Biochemist: The target is a bacterial HTH hxlR-type domain-containing protein: MSPSHIDLSRLPKPSESDCRTTREILDLVGDKWTLYVVGTLSGGSRRFNELKREIEGISQRMLTLTLRGLERDGLVTRTVFPSIPPRVDYALTELGRTLLEPVTALIAWADDNKPAIAQARRRFDEEPDPALVPFQGVIHQRR

The starting design is a 65-residue minibinder: SEISEKLDKQYARQLKLLGPYLSEEEKAEFKELFEKYKSSPDPEEAMFKVVALFMKFAIKVLRNQ

Computed backbone of the complex, before any changes:
């Protein structure tokens, strides 16, 4: 070990940690299966098969991966009740519930600005064809 | 359709869980917006809007605690 070396393993790496955490949050917002699971659980706990039936189009593999990721990130908790057969419930954690406000704020922003976004897209899509020169001088009588 | 029936099930479940904490005016708004978003011609758009609606009303309940 070099005598001049500061033990960097102890120092936080805020720029890398901040970027990765922020990226993971943005990825969460962009992932429809995660949003659907979080949104469905926002009203209360569900069993796996309830989520599978309620979320249109989700495969069992995708639901498993989504729940594992949410559990790993501390946003969902998995509780096993010792019934016969055993019951497993998924629910938002307290941390997971705090995600609802920023996600809905972003959705509200999109909804509030739909007219402006639609207008901007129409302007972009209706911009003149590239450099085609219309023969406008000959067709005066159309007006 | 199959998506419409799934959305109706989700709505009924969300209303059962959230409804006791919503005013009558809020429940009426919840139903009105749900029916509007369920009617979206694109099934994926319908699902997305309905899920977003569920989150919005869950936040209302949490703020009323």
């Amino acid at each position: 070990m070099s005598p001049s070396h500061i033990d960097l393993s102890r120092l936080p790496k805020p720029s890398e940690s901040d970027c990765r955490t922020t990226r993971e949050i943005l990825d969460l917002v962009g992932d429809k299966w995660t949003l659907y699971v979080v949104g469905t659980l926002s009203g209360g706990s569900r069993r796996f098969n309830e989520l599978k039936r309620e979320i249109e189009g989700i495969s069992q593999r995708m639901l498993t991966l989504t729940l594992r990721g949410l559990e790993r990130d501390g946003l969902v908790t998995r509780t096993v009740f010792p019934s016969i057969p055993p019951r497993v419930d998924y629910a938002l954690t307290e941390l997971g519930r705090t995600l609802l406000e920023p996600v809905t704020a972003l959705i509200a922003w999109a909804d509030d600005n739909k007219p402006a976004i639609a207008q901007a897209r129409r302007r972009f899509d209706e911009e003149p064809d590239p450099a085609l020169v219309p023969f406008q001088g000959v067709i005066h009588q159309r007006r | 359709s199959e998506i419409s029936e799934k959305l109706d099930k989700q709505y009924a479940r969300q209303l059962k869980l959230l409804g006791p904490y919503l005013s009558e005016e809020e429940k009426a708004e919840f139903k009105e917006l749900f029916e509007k978003y369920k009617s979206s011609p694109d099934p994926e758009e319908a699902m997305f809007k309905v899920v977003a609606l569920f989150m919005k009303f869950a936040i209302k309940v949490l703020r009323n605690q």

Where do they meet?

Structural biologist: Every structure and binding effect here is computed, not measured. The binder's helix 1 lies along target Thr40, Gly43 and the charged Arg46, Glu50, Glu54 and Glu56. Its helix 3 covers a greasier patch formed by target Tyr36, Gly39, Leu100, Val103 and Ile107.

Biochemist: Call the best design so far the parent. How do Q14K and I59V affect its binding?

Structural biologist: Negatively, by prediction. Binder Gln14 in helix 1 hydrogen-bonds to the backbone of target Thr40, while binder Ile59 in helix 3 touches target Leu100, Glu101 and Thr104. The variant cannot be placed reliably, and neither change can be singled out.

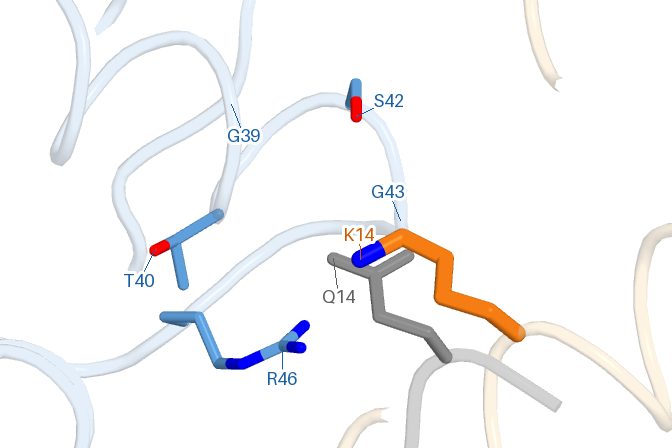
Q14K near target Thr40 and Gly43, with the old side chain gray, the new one orange and target residues blue. Here and below, any dashes link polar atoms that lie close in one sampled model; the description keeps to bonds found in a majority of the models.

Biochemist: I need a binder at least as good as the parent. Does M55F clear that bar?

Structural biologist: No, it is predicted to fall far short. Binder Met55 in helix 3 nestles against target Gly39, Leu100 and Val103. No dependable pose emerges with phenylalanine, whose rigid ring may not fit where a flexible chain does.

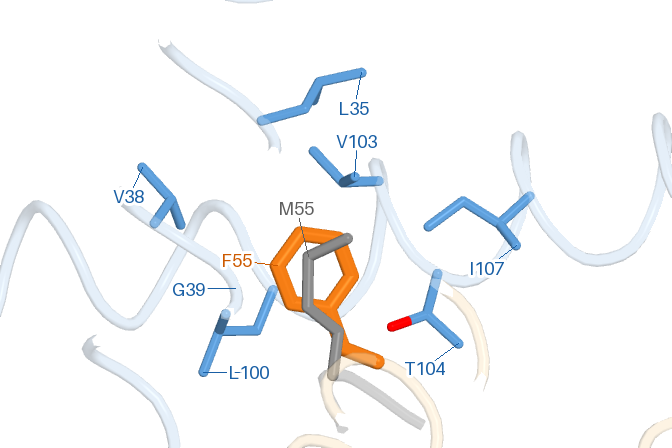
M55F among target Gly39, Leu100 and Val103.

Biochemist: Are Q10M and V51I likely to make the binder stickier?

Structural biologist: No, predicted binding is about unchanged, so neither is kept. Binder position 10 in helix 1 still meets target Glu54, and position 51 in helix 3 still meets target Tyr36.

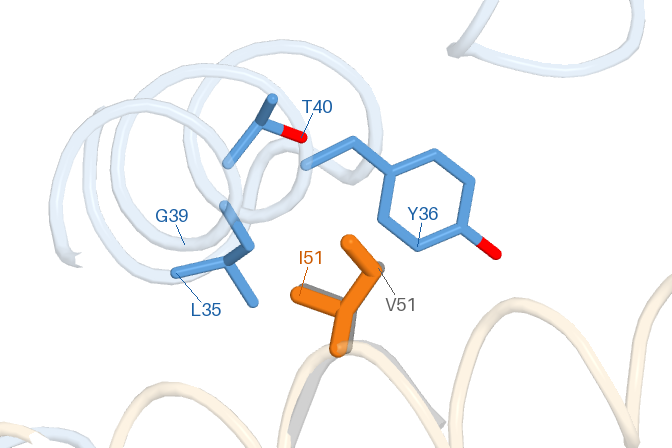
V51I beside target Tyr36 and Gly39.

Biochemist: Any binding penalty from Q10M with L17E?

Structural biologist: None; it's a large predicted bonus, and this becomes the parent. Binder Met10 reaches target Thr40 as well as Glu54, while binder Glu17 in helix 1 touches target Gly43 as leucine did. Its negative charge may suit nearby target Arg46, though neither change is tried alone.

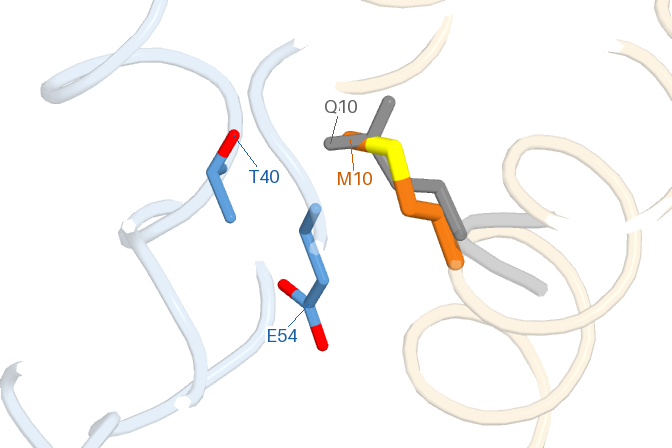
Q10M beside target Thr40 and Glu54.

Biochemist: Would Q14T, E17R, E44R and M55Q compromise the hold?

Structural biologist: Yes, severely in the prediction, which yields no trustworthy pose. The changes put at risk binder Gln14's bonds to the target backbone and binder Met55's nonpolar packing. They also reverse the charges of binder Glu17 and Glu44, the latter a helix 3 partner of target Lys32. Any could contribute.

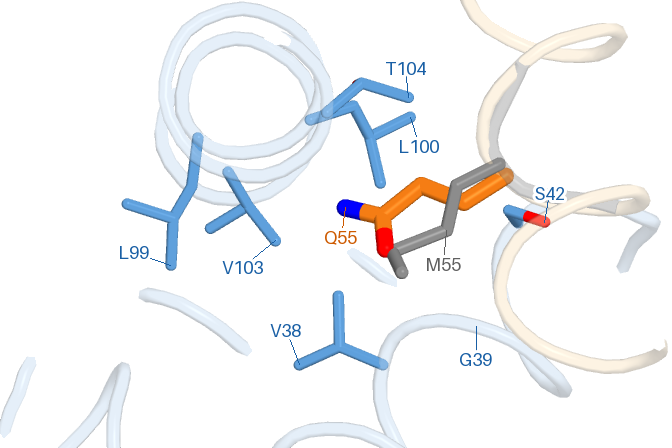
M55Q laid onto the parent's pose, near target Gly39, Leu100 and Val103.

Biochemist: Suppose V51K were present. Would this be a poorer binder?

Structural biologist: Yes, a far poorer one is predicted, with its placement uncertain. Binder Val51 sits against target Tyr36 and Gly39, where lysine would probably bury an unpaired charge.

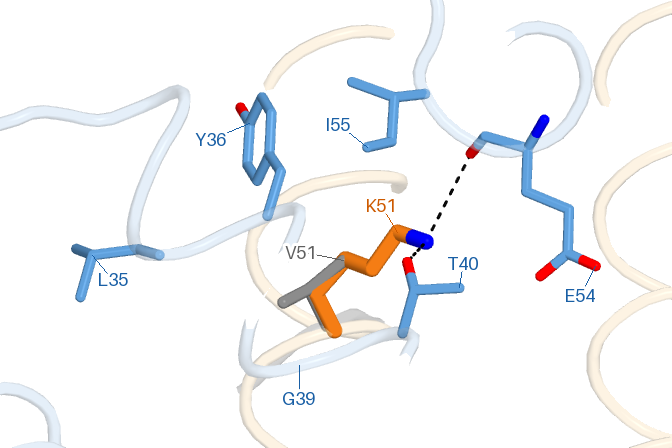
V51K near target Tyr36 and Gly39.

Biochemist: How would you describe the impact of K38R, S40N, M47Q and I59V?

Structural biologist: Positive, by prediction, and all four carry forward. In helix 3, binder Gln47 gives up methionine's contact with target Ile55 but hydrogen-bonds to the backbone of target Glu56. Binder Val59 lets go of target Thr104, which binder Lys56 picks up. Binder Glu45 and Lys49 gain salt bridges to target Lys114 and Asp111, respectively. Binder positions 38, in helix 2, and 40, in a loop, make no lasting contact. The credit belongs to the set.

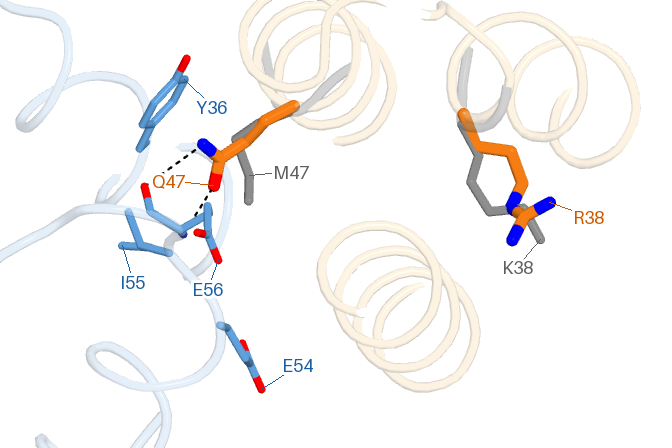
M47Q and K38R, shown with target Tyr36, Ile55 and Glu56.

Biochemist: Does a variant with E17P, F54Y, K56A and V59I at least match the parent?

Structural biologist: No, its predicted binding falls far short, without a reliable pose to explain why. Proline may distort helix 1 beside target Gly43 and Gly44, and alanine removes the chain that reached target Thr104. Binder Phe54 only grazes target Gly39 and Ser42 in the parent.

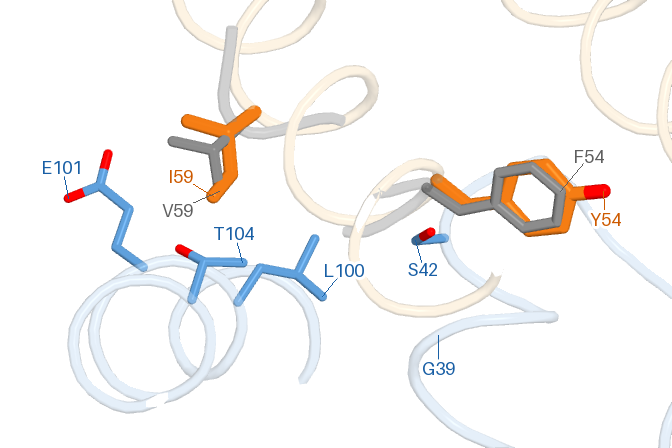
V59I and F54Y with target Gly39, Ser42, Leu100 and Thr104.

Biochemist: Are M10Q, E17L, Q47M and V59I likely to make it stickier?

Structural biologist: No, it is computed to be much less sticky and has no settled pose. All four restore starting residues, which supports the collective value of binder Met10, Glu17, Gln47 and Val59.

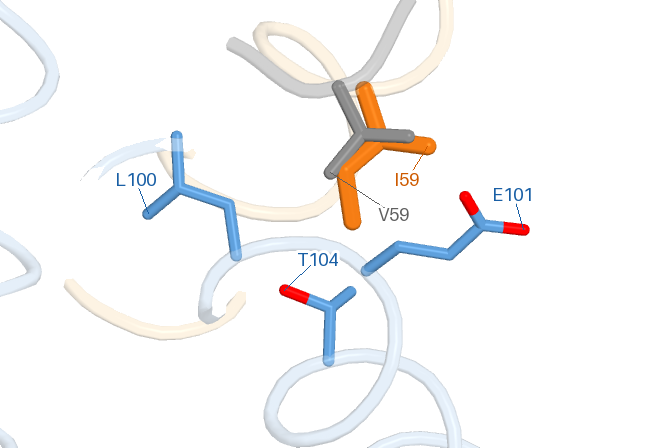
V59I near target Leu100, Glu101 and Thr104.

Biochemist: Any penalty from F48L and V51M?

Structural biologist: Yes, a predicted penalty. Binder Phe48 in helix 3 spans target Tyr36 and Ile107, whereas leucine reaches only the tyrosine. Binder Met51 keeps valine's partners. Either the lost reach or the added bulk could be responsible.

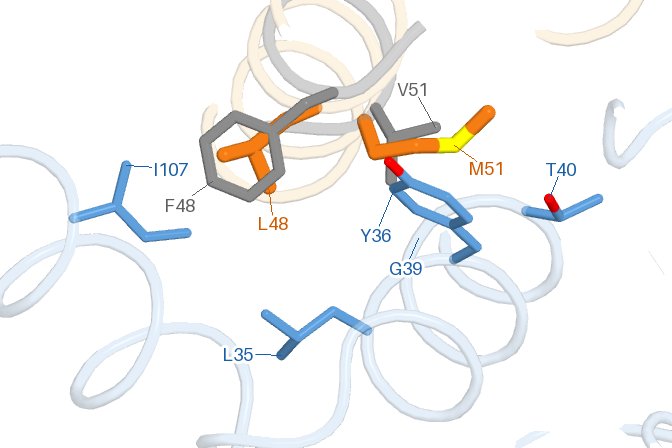
V51M and F48L with target Tyr36, Gly39 and Ile107.

Biochemist: Would K6Y compromise the hold?

Structural biologist: Yes, the modelled hold weakens greatly. Binder Lys6 in helix 1 forms a salt bridge with target Glu56 and a hydrogen bond to the backbone of target Arg53. Tyrosine merely rests against that glutamate, suggesting the charged tip matters.

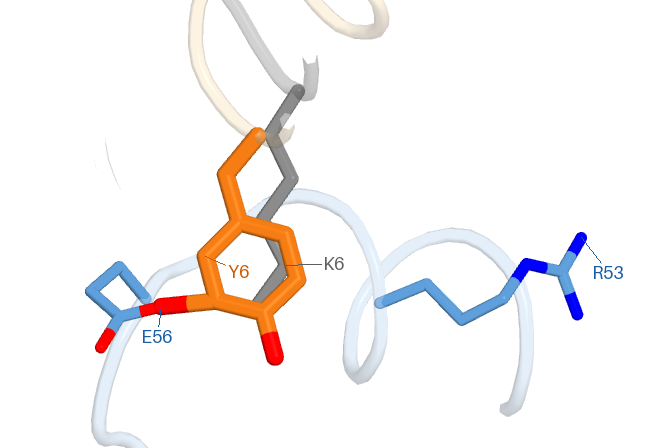
K6Y beside target Arg53 and Glu56.

Biochemist: With E45S, would it become a poorer binder?

Structural biologist: No, it is predicted to be about as good, and the parent stays. Serine gives up binder Glu45's salt bridge from helix 3 to target Lys114, so that pairing seems dispensable.

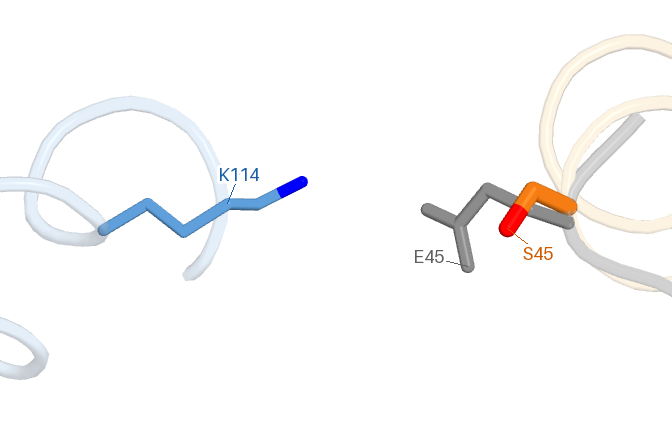
E45S near target Lys114.

Biochemist: What is the impact of I3V, E17D, E44K and L62V?

Structural biologist: Negative, the prediction says. Binder Val3 still touches target Glu56, and binder Asp17 gains a salt bridge to target Arg46. However, binder Lys44 forfeits the bridge to target Lys32, and the shorter binder Val62 no longer reaches target Arg97. Those losses may outweigh the gain.

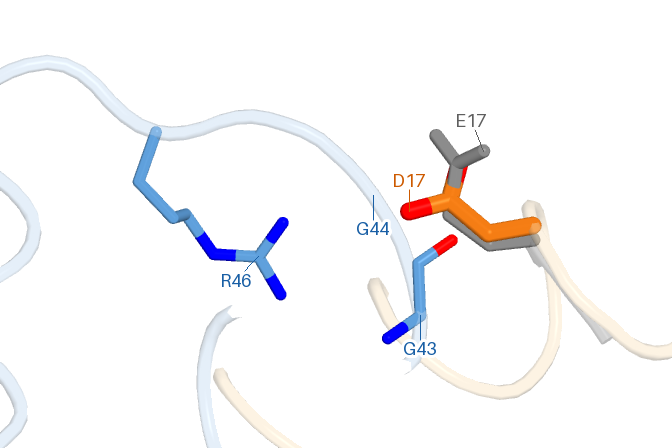
E17D near target Gly43, Gly44 and Arg46.

Biochemist: Does E2P clear the parent's bar?

Structural biologist: Yes, it is predicted to surpass it, and it becomes the parent. Binder position 2 has no stable target contact either way. Elsewhere, binder Glu17 gains a salt bridge to target Arg46, and binder Gln14 loses its bond to target Gly39. Proline may steady the start of helix 1, but the contacts give no direct explanation.

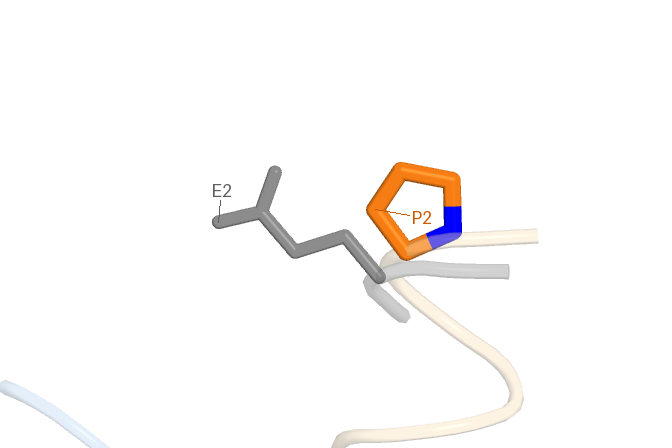
E2P, with no target residue close enough to draw.

Biochemist: Would R13N, E17N, V51M and V59I make it stickier?

Structural biologist: No, far less sticky by prediction. In helix 1, binder Arg13 pairs with target Glu50 and Glu54, and binder Glu17 with target Arg46. The asparagines trade these salt bridges for hydrogen bonds, plausibly a poor exchange. Binder Met51 also loses target Gly39, while binder Ile59 regains target Thr104, so the cause is not isolated.

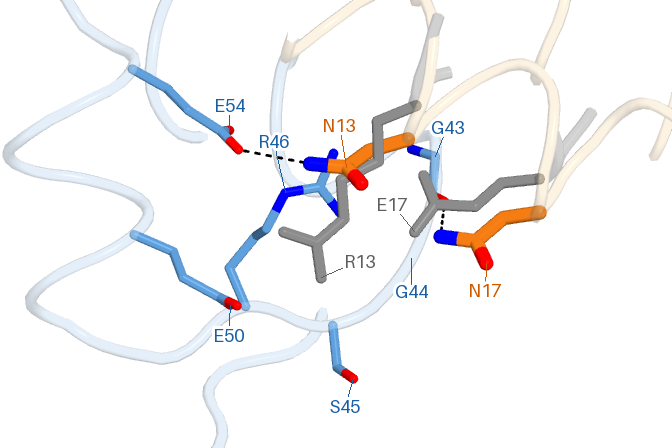
R13N and E17N with target Gly43, Arg46, Glu50 and Glu54.

Biochemist: Any binding penalty from A58W?

Structural biologist: Yes, a computed penalty. Binder Ala58 in helix 3 touches target Ser42. Tryptophan adds a bond to that serine's backbone and contact with target Gly43, but binder Gln14 switches partners and binder Glu17 loses its salt bridge. The large ring may crowd helix 1's contacts.

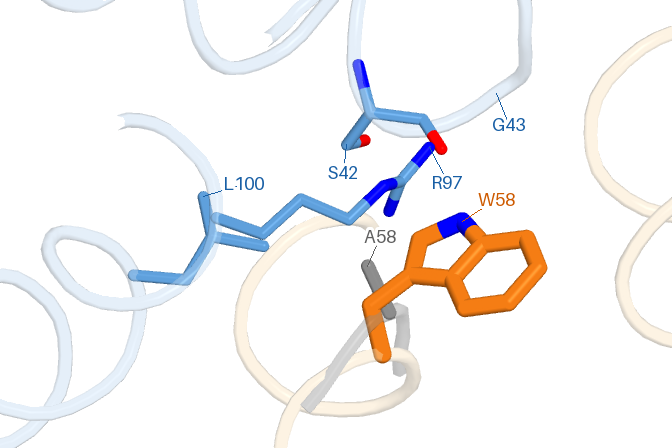
A58W near target Ser42 and Gly43.

Biochemist: Would Q14Y with L62E compromise the hold?

Structural biologist: Yes, it is expected to loosen. Binder Tyr14 spreads across target Thr40, Ser42 and Gly43, and binder Glu62 gains a salt bridge to target Arg97. Yet the backbone bond to target Thr40 disappears, and binder Leu18 and Lys56 lose their contacts. New contacts may come at the expense of the surrounding fit.

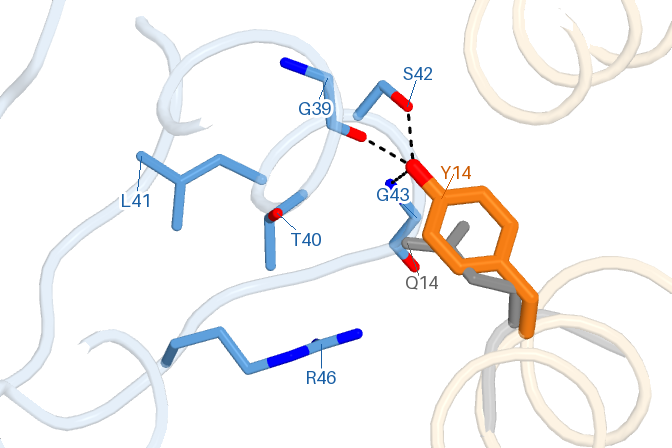
Q14Y with target Gly39, Thr40, Ser42 and Gly43.

Biochemist: Suppose M55L were present. Would the binder be poorer?

Structural biologist: Yes, much poorer in the prediction. Leucine touches target Val38 and Gly39 but misses target Leu100 and Val103, which methionine reaches. Together with the phenylalanine and glutamine variants, this suggests a need for a long, unbranched, nonpolar chain.

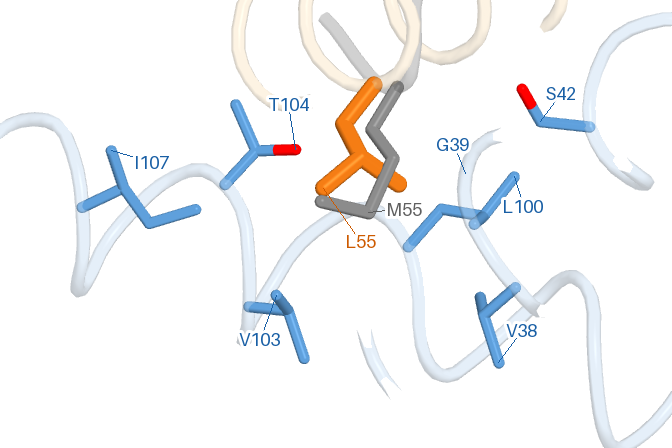
M55L among target Val38, Gly39, Leu100 and Val103.

Biochemist: Which design comes out best overall?

Structural biologist: The one carrying E2P, Q10M, L17E, K38R, S40N, M47Q and I59V. Its interface is confidently modelled, and its predicted binding is far better than the starting design's. Its sequence is: SPISEKLDKMYARQLKELGPYLSEEEKAEFKELFEKYRSNPDPEEAQFKVVALFMKFAVKVLRNQ

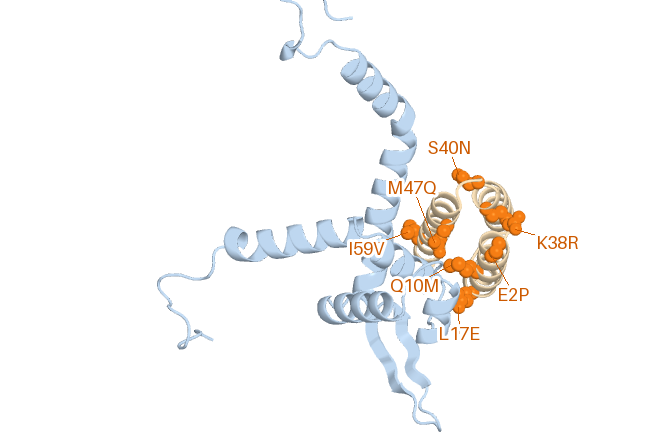
The final complex, with the target pale blue, the binder pale orange and side chains that differ from the start as orange spheres.

Biochemist: So what does this target want from a binder?

Structural biologist: The predictions favor a snug nonpolar center on binder helix 3: flexible Met55 against target Leu100 and Val103, valine or isoleucine at 51 against target Tyr36, a small residue at 58, and probably phenylalanine at 48.

On binder helix 1, they favor complementary charges, most clearly Lys6 facing target Glu56. Binder Arg13 facing target Glu50 and Glu54, and binder Glu17 facing target Arg46, draw support only from combined changes. The same holds for the binder's Met10, Glu44 and backbone-bonding Gln14 and Gln47. Proline is favored at binder position 2, while the charge at 45 appears optional.

They argue against a ring or branch at binder position 55, lysine at 51, bulk at 58, and trading helix 1's salt bridges for neutral contacts.